# Side-chain replacements in a nanobody against a ClpX-type ZB domain

## The target and the starting design

The target was a ClpX-type ZB domain-containing protein from Alphaproteobacteria, possibly represented here by a single domain. The binder was a 121-residue nanobody. No laboratory measurements were made: all structures were predicted, and every effect was judged by computation.

Target sequence: MHLAHKVNAHISRRRPHTICDACIAKALDIRHQQANRVTMALETTSDFDRGHGICQDCGKEQKVIRRA

Starting nanobody: QVQLQESGGGLVQAGGSLRLSCAASGTFFIIFSTGWYRQAPGKEREFVAAIISDGSTNYADSVKGRFTISRDNAKNTVYLQMNSLKPEDTAVYYCAVNERDSGGRLSGVYWGQGTQVTVSS

A model of the two together, with the target as the first chain:
């Protein structure tokens, strides 16, 4: 399964809950930068909402993403 | 500015119940979500529960079936009903809101000051 598909699926499965790049990386056992590249690409679509928020995995305030 | 005030914390025996309240006041905003988060001494803050503007809810696995989040829009208050409390639920509980900007995107976060919950065995 392609990395971008795995990241998309993980975020979408949790709709509409927020998650940060670090927690995505941890959940999928990938590097932070790999998660970041995908979430930055997903942000350009209307299906995803990326912005300042609270991660609903770690509770830290930072850049997060959710499936709209 | 949004101000959040938690209440309802305290000392309770294991197996007991508490109801936390998060009352919002201040300048009117478009709020995407209100959530509860907790932090035990020496541990990282963790997600507990959230309620989204459309009414949908989410819970951390550790609290599913025991905790219930709800909202009273007339009172601008979000509640966390905590049942079957365990010593491992002992923490400072914070409420927080995530707002949306005019484009519908996540934009800002406001935190309450926290309320202590202590569950004795």
């Amino acid at each position: 399964m392609h990395l971008a598909h795995k990241v998309n699926a993980h975020i979408s499965r949790r709709r509409p809950h927020t998650i940060c790049d670090a927690c995505i990386a941890k959940a999928l056992d990938i590097r932070h930068q790999q998660a970041n590249r995908v979430t930055m690409a997903l942000e350009t679509t209307s299906d995803f909402d990326r912005g300042h928020g609270i991660c609903q995995d770690c509770g830290k305030e930072q850049k997060v993403i959710r499936r709209a | 500015q949004v101000q959040l005030q938690e209440s309802g914390g305290g000392l309770v025996q294991a197996g007991g119940s508490l109801r936390l309240s998060c009352a919002a006041s201040g300048t009117f905003f478009i709020i995407f979500s209100t959530g509860w988060y907790r932090q035990a001494p020496g541990k990282e803050r963790e997600f507990v529960a959230a309620i989204i503007s459309d009414g949908s809810t989410n819970y951390a696995d550790s609290v599913k079936g025991r905790f219930t989040i709800s909202r009273d829009n007339a009172k601008n208050t979000v509640y966390l009903q905590m049942n079957s409390l365990k010593p491992e639920d002992t923490a400072v509980y914070y409420c927080a809101v995530n707002e949306r900007d005019s484009g519908g995107r996540l934009s800002g976060v406001y935190w309450g000051q926290g309320t202590q919950v202590t569950v004795s065995s």

Residues are numbered sequentially along each chain, without an antibody numbering scheme.

The site centred on the target's strands around Asp49–Ile54 and Gly59–Arg66, together with a loop containing Pro16 and His17. Initially, the nanobody's CDR3 lay along the strands, assisted by the framework, while CDR2 met the loop and Phe32 of CDR1 rested on target Arg66. Each trial was compared with the best design up to that point, called the parent sequence.

## Trial 1: Asn98→Ser

With Asn98→Ser in CDR3, the predicted interaction with the target was essentially unchanged. Asparagine had only grazed target His52, Gly53 and Ile54, and the shorter serine grazed just Ile54, so there was probably little to lose. The parent sequence was retained.

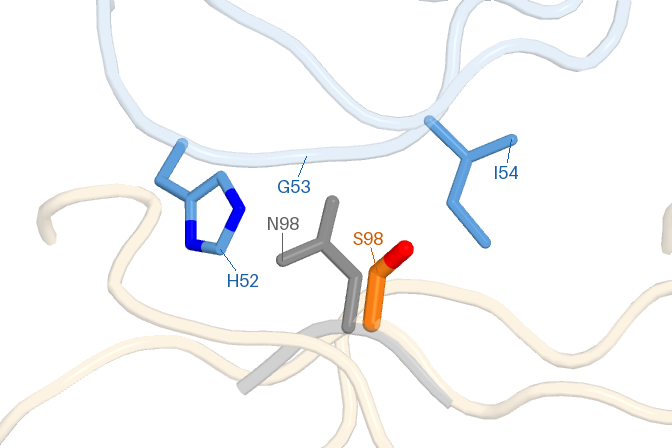
Asn98→Ser beside target His52, Gly53 and Ile54, with the old side chain gray, the new one orange and target residues blue. Only one of the repeated predictions is pictured each time, with dashes for its possible hydrogen bonds; the text goes by what most predictions agree on, which may be fewer bonds.

## Trial 2: Phe29→Gly

When Phe29→Gly was put into CDR1, predicted affinity rose. Neither residue touched the target consistently, but the binder's Leu106 and Ser107 gained backbone hydrogen bonds to target His52. The effect was presumably indirect, perhaps arising from glycine's flexibility. This variant became the parent sequence.

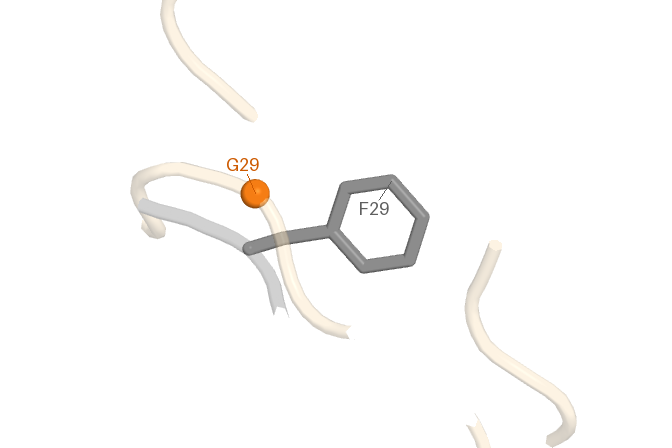
Phe29→Gly, with no target residue near enough to be drawn.

## Trial 3: Arg105→Phe, Leu106→Ile, Gly108→Glu and Val109→Pro

Once these four replacements were in CDR3, predicted affinity was much lower, and no reliable binding pose emerged. Leu106 had packed against target Asp49 and Gly51, and Val109 against Gly53, Ile54 and Glu61. Proline restricts the backbone and may have distorted this segment, but no single replacement could be blamed. The set was discarded.

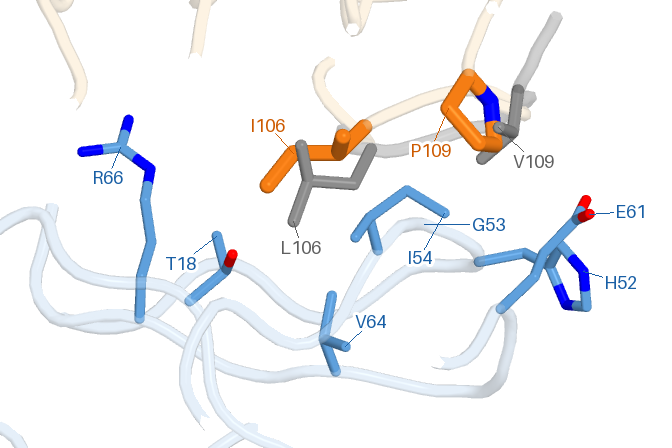
Leu106→Ile and Val109→Pro near target residues including His52, Gly53, Ile54 and Glu61.

## Trial 4: Thr57→Tyr, Arg105→Lys, Leu106→Phe and Gly108→Leu

Set against the parent sequence, this variant came out far ahead in predicted affinity. In CDR3, Lys105 formed a salt bridge with target Glu43, which arginine had merely brushed. Phe106 spread across target Thr18, Asp49–His52, Val64 and Arg66, whereas Tyr57 in CDR2 and Leu108 in CDR3 made only marginal contact.

Elsewhere, the binder's Asn58 gained a hydrogen bond to target Gln56, and its Arg45 gained one to the backbone of target Gly59. The credit belonged to the group, and all four replacements were carried forward.

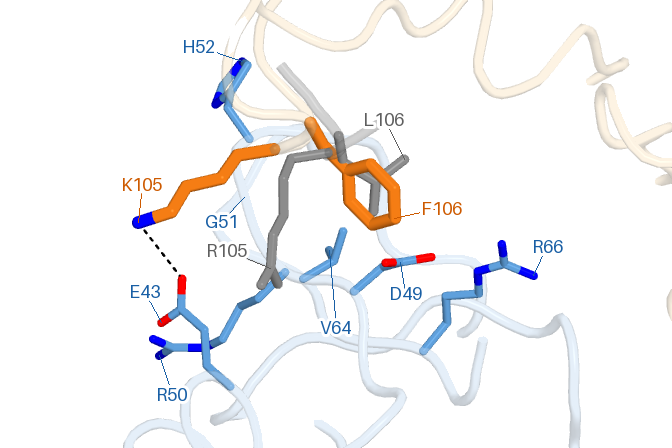
Leu106→Phe and Arg105→Lys with target Glu43, Asp49–His52, Val64 and Arg66.

## Trial 5: Phe32→Ala

The Phe32→Ala replacement in CDR1 greatly weakened the predicted interaction, leaving no dependable pose. The ring had packed on target Thr18 and Arg66, and a methyl group probably could not fill that space. Phe32 was kept.

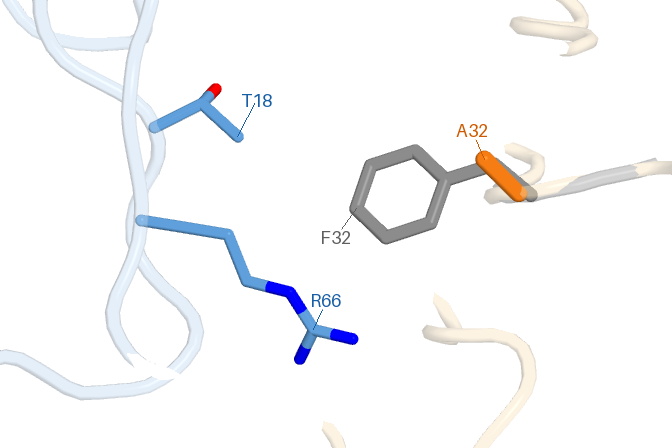
Phe32→Ala near target Thr18 and Arg66, with the variant overlaid on the earlier pose.

## Trial 6: Asp54→Ile

When Asp54→Ile was introduced into CDR2, predicted affinity fell sharply. Aspartate had formed a salt bridge with target Arg15, while isoleucine found no stable contact. The hydrogen bonds from the binder's Arg45 and Asn58 also disappeared, suggesting that the charge pair helped to position the nanobody. Asp54 was kept.

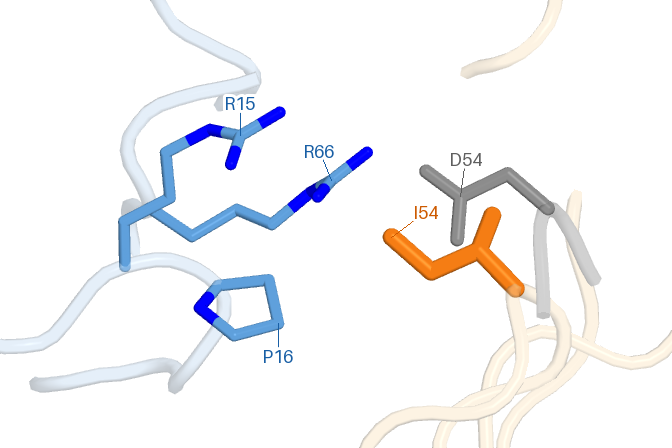
The binder's Asp54→Ile near target Arg15, Pro16 and Arg66.

## Trial 7: Tyr57→His, Asn58→Gly, Asn98→Ala and Ser107→Ile

With these replacements in CDR2 and CDR3, expected affinity was far lower, and the complex could not be modelled confidently. In the parent sequence, Asn58 hydrogen-bonded to target Gln56, and Asn98 to the backbone of target His52. Removing both amide side chains was a plausible cause, although the four changes were not separated. None was adopted.

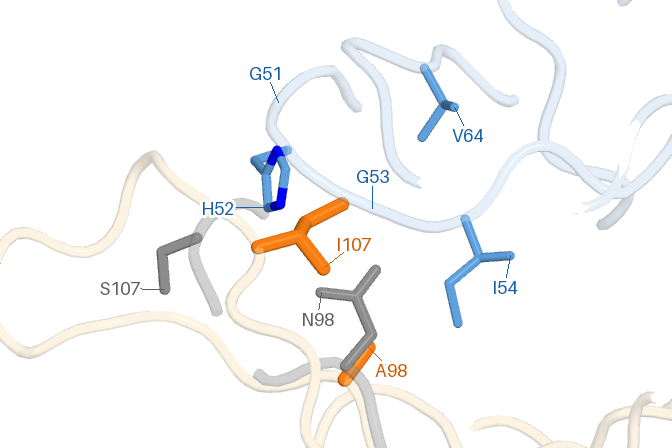
Ser107→Ile and Asn98→Ala near target Gly51–Ile54 and Val64, with the variant overlaid on the earlier pose.

## Trial 8: Phe106→Trp

The Phe106→Trp variant came out far behind the parent sequence in predicted affinity. Tryptophan preserved much of the packing but no longer rested on target His52 or Arg66, and neighbouring Ser107 lost its backbone bond to His52. The larger ring may have fitted poorly against the strand. Phe106 stayed.

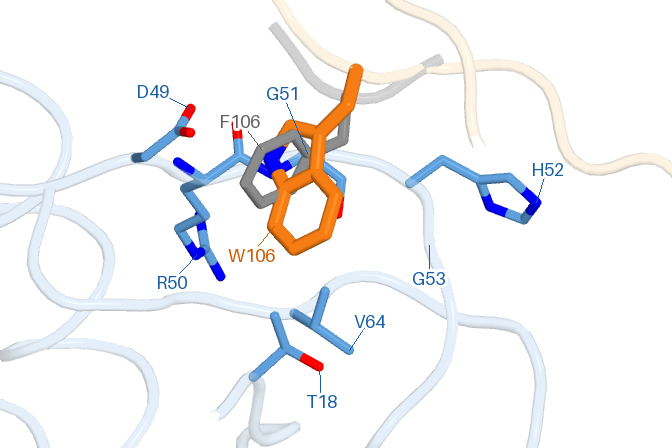
Phe106→Trp with target Thr18, Asp49–Gly53 and Val64.

## Trial 9: Asn98→Asp

Asn98→Asp markedly weakened the predicted interaction. The residue's hydrogen bond moved from the backbone of target His52 to that of Ile54, and the binder's Lys105 lost its salt bridge to Glu43. Because neutral serine had been tolerated in the starting design, the new negative charge was the likeliest problem. Asn98 stayed.

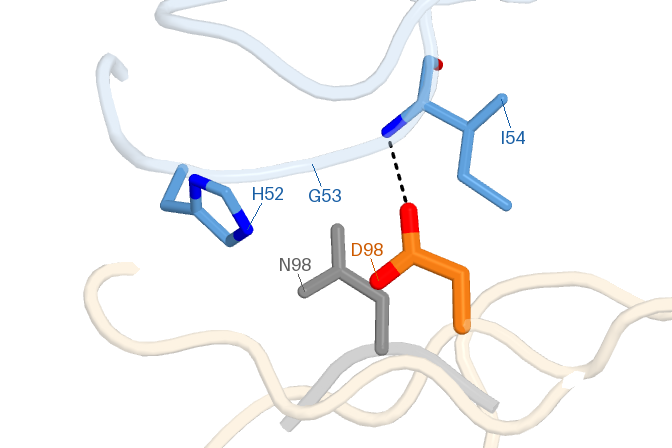
Asn98→Asp beside target His52, Gly53 and Ile54.

## Trial 10: Phe106→Leu

When Phe106→Leu restored the original residue, predicted affinity held about level. Leucine kept only the packing on target Gly51 and the backbone bond to His52. The ring's many additional contacts therefore seemed dispensable, and were unlikely to explain the gain in trial 4 by themselves. The parent sequence kept Phe106.

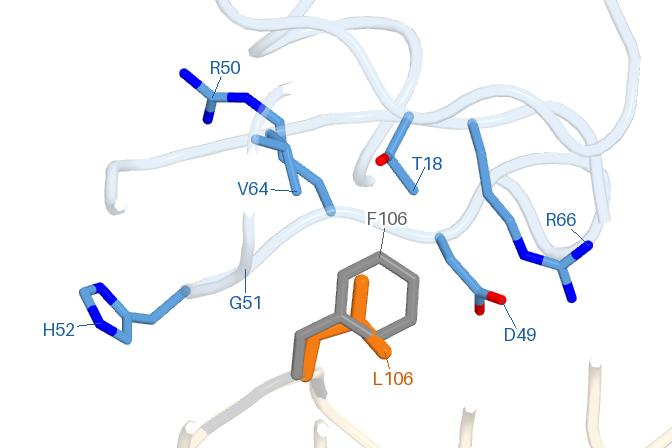
Phe106→Leu with target Thr18, Asp49–His52, Val64 and Arg66.

## Trial 11: Phe32→Trp, Ser56→Asp, Tyr57→Leu and Leu108→Tyr

Once this set, spanning all three CDRs, was in the sequence, predicted affinity was much lower. Trp32 still packed on target Thr18 and Arg66, Asp56 gained a salt bridge to Arg15, and positions 57 and 108 made little or no contact. The binder's Lys105 lost its pairing with target Glu43, but the contacts did not identify a responsible replacement. The set was dropped.

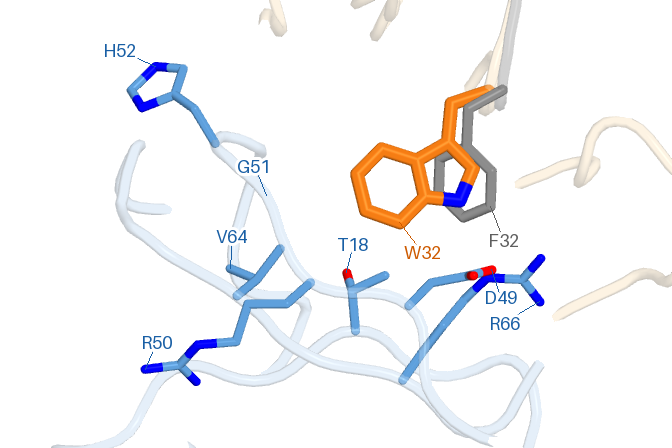
Phe32→Trp near target residues including Thr18 and Arg66.

## Trial 12: Phe106→Asp

In predicted affinity, the Phe106→Asp variant fell far short of the parent sequence. Aspartate kept none of phenylalanine's contacts, and the binder's Ser107 lost its bond to target His52. A carboxylate is costly to bury and may also have been repelled by target Asp49. The replacement was rejected.

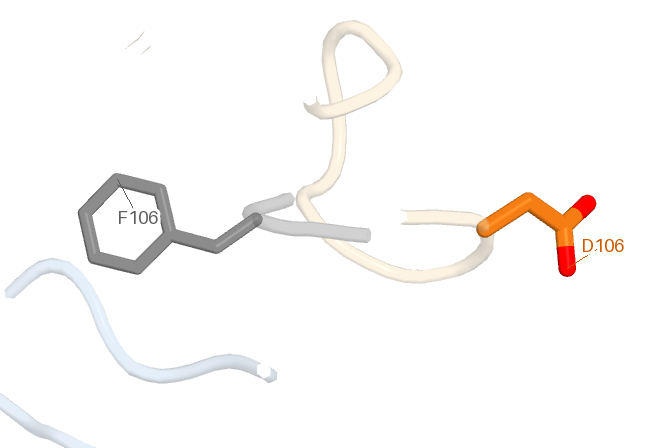
Phe106→Asp, with the earlier binder overlaid on the new pose and no target residue near enough to be drawn.

## Trial 13: Ser56→Tyr

Ser56→Tyr in CDR2 weakened the predicted interaction. Serine had only skimmed target Pro16, whereas tyrosine packed on Arg15 and Pro16 and hydrogen-bonded to Arg15. These added contacts did not explain the decline. Ser56 remained.

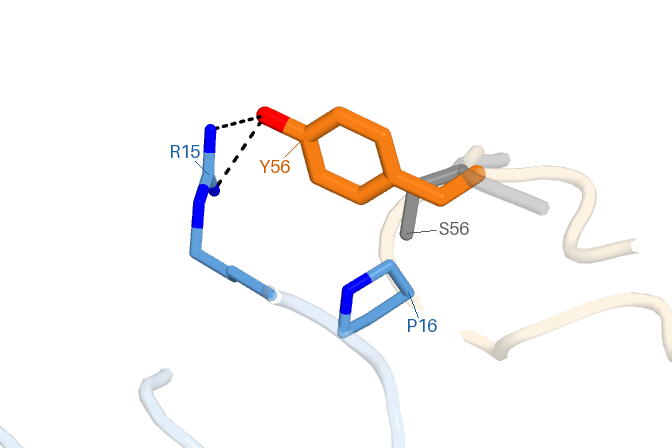
Ser56→Tyr beside target Arg15 and Pro16.

## Trial 14: Phe32→Trp, Ile52→Thr, Phe106→Tyr and Ser107→Thr

When these four replacements entered the binder, predicted affinity dropped steeply, and no trustworthy pose was found. They enlarged both rings that had packed on target Thr18 and Arg66, and put a polar residue where Ile52 had met Pro16. Crowding or lost hydrophobic contact could have contributed. The parent sequence was retained.

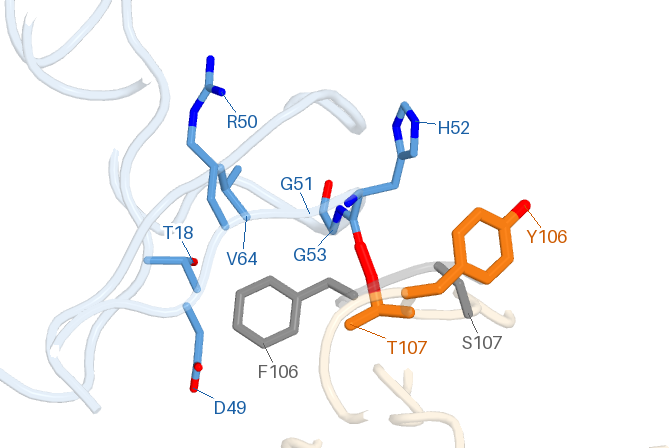
Phe106→Tyr and Ser107→Thr with target Thr18, Asp49–Gly53 and Val64.

## Trial 15: Lys105→Trp

With Lys105→Trp in place, expected affinity was far lower. Tryptophan packed on target Arg50 and Gly51 but could not reproduce the salt bridge to Glu43. Here a well-placed charge appeared to be worth more than extra packing. Lys105 remained.

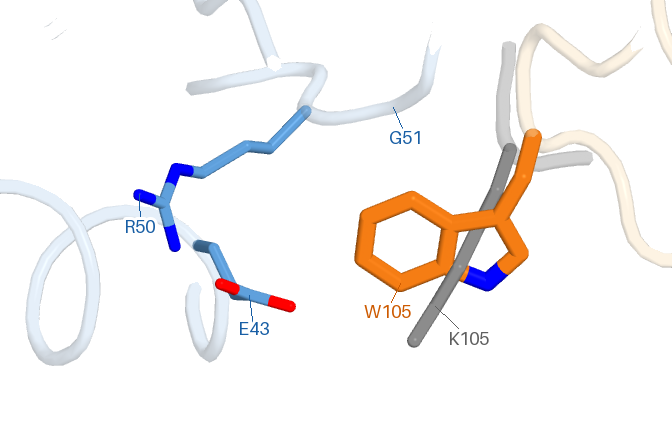
Lys105→Trp with target Glu43, Arg50 and Gly51.

## Trial 16: Ala50→Leu

The Ala50→Leu variant trailed the parent sequence by a wide margin in predicted affinity. In CDR2, leucine pressed on target Gln56, which alanine had scarcely reached, and the binder's Asn58 lost its hydrogen bond to that glutamine. The added bulk probably crowded the polar pair. Ala50 was kept.

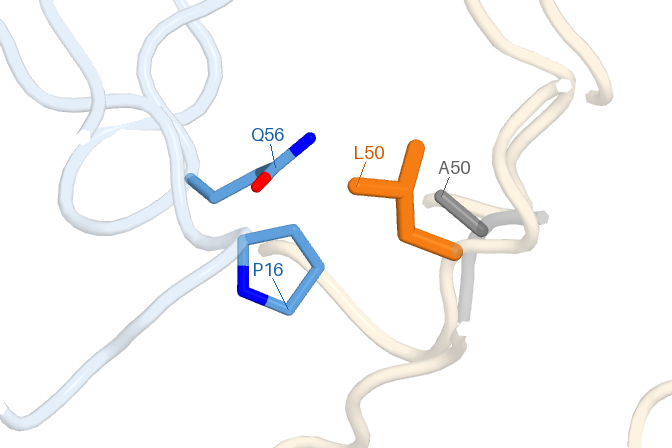
Ala50→Leu near target Pro16 and Gln56.

## Trial 17: Ile52→Phe

Ile52→Phe in CDR2 strengthened the predicted interaction. Isoleucine had packed only on target Pro16, but the ring also reached Thr18 and Arg66. That arginine gained a salt bridge from the binder's Asp54 and a hydrogen bond from Ser56. These gains apparently outweighed some lost packing by Phe32 and Phe106 and the loss of Ser107's backbone bond. This variant became the parent sequence.

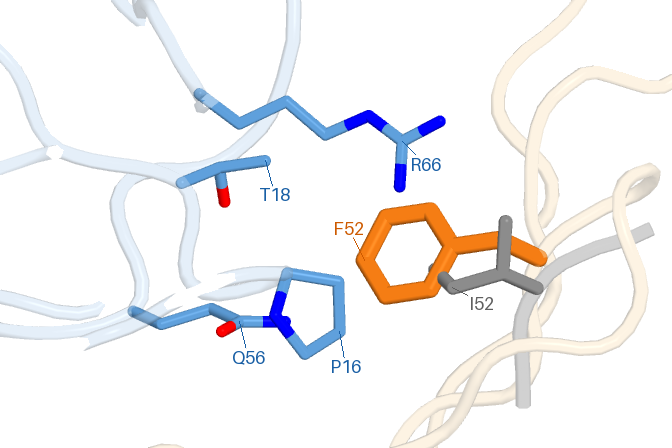
Ile52→Phe with target Pro16, Thr18, Gln56 and Arg66.

## Trial 18: Phe52→Val, Lys105→Arg, Phe106→Gln and Val109→Met

When these replacements were made together, predicted affinity fell heavily, and the binder could not be placed with confidence. Both phenylalanine rings were removed, while the binder's partners for target Glu43 and Gly53 were altered. Lost hydrophobic packing was a possible cause, but the individual effects were unresolved. The set was discarded.

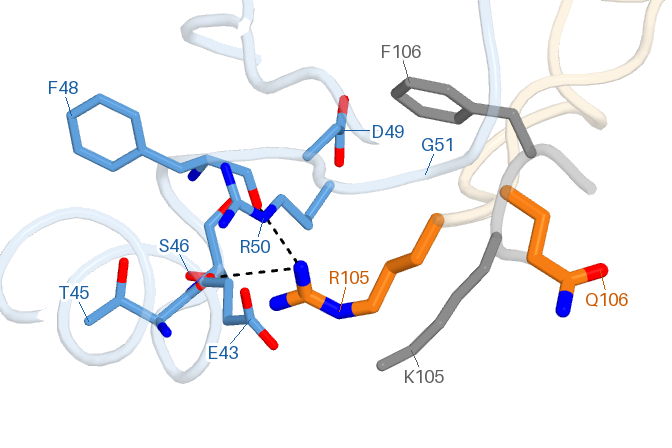
Phe106→Gln and Lys105→Arg near target residues including Glu43 and Phe48–Gly51.

## The final design

The best design was that of trial 17, carrying Phe29→Gly, Ile52→Phe, Thr57→Tyr, Arg105→Lys, Leu106→Phe and Gly108→Leu. Its interface was modelled confidently, and its predicted affinity was far above that of the starting nanobody.

Final sequence: QVQLQESGGGLVQAGGSLRLSCAASGTFGIIFSTGWYRQAPGKEREFVAAIFSDGSYNYADSVKGRFTISRDNAKNTVYLQMNSLKPEDTAVYYCAVNERDSGGKFSLVYWGQGTQVTVSS

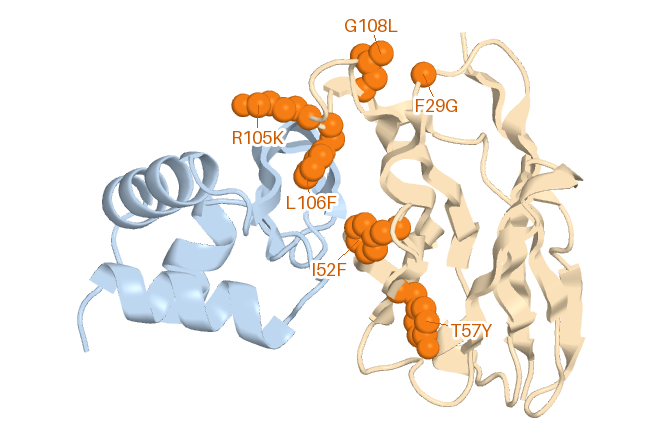
The final complex, with the target pale blue, the binder pale orange and side chains that differ from the start shown as orange spheres.

## What the predictions favored

The predictions favored hydrophobic packing flanked by complementary charges. On the binder, Phe52 covered target Pro16, Thr18 and Arg66, with Phe32 also supporting Arg66. Position 106 suited phenylalanine or leucine, lying over target Gly51 with a backbone bond to His52. The binder's Val109, Tyr37 and Trp111 packed around target Ile54, although none was tested alone.

The preferred charges were Asp54, facing target Arg15 and Arg66, and Lys105, facing Glu43. A neutral polar residue suited binder position 98, small residues suited 50 and 56, and glycine helped at 29 without touching the target.

The predictions argued against removing either charge, shrinking Phe32 to alanine, placing aspartate at 98 or 106, and adding bulk as Leu50, Tyr56 or Trp106. More contacts did not by themselves mean higher predicted affinity.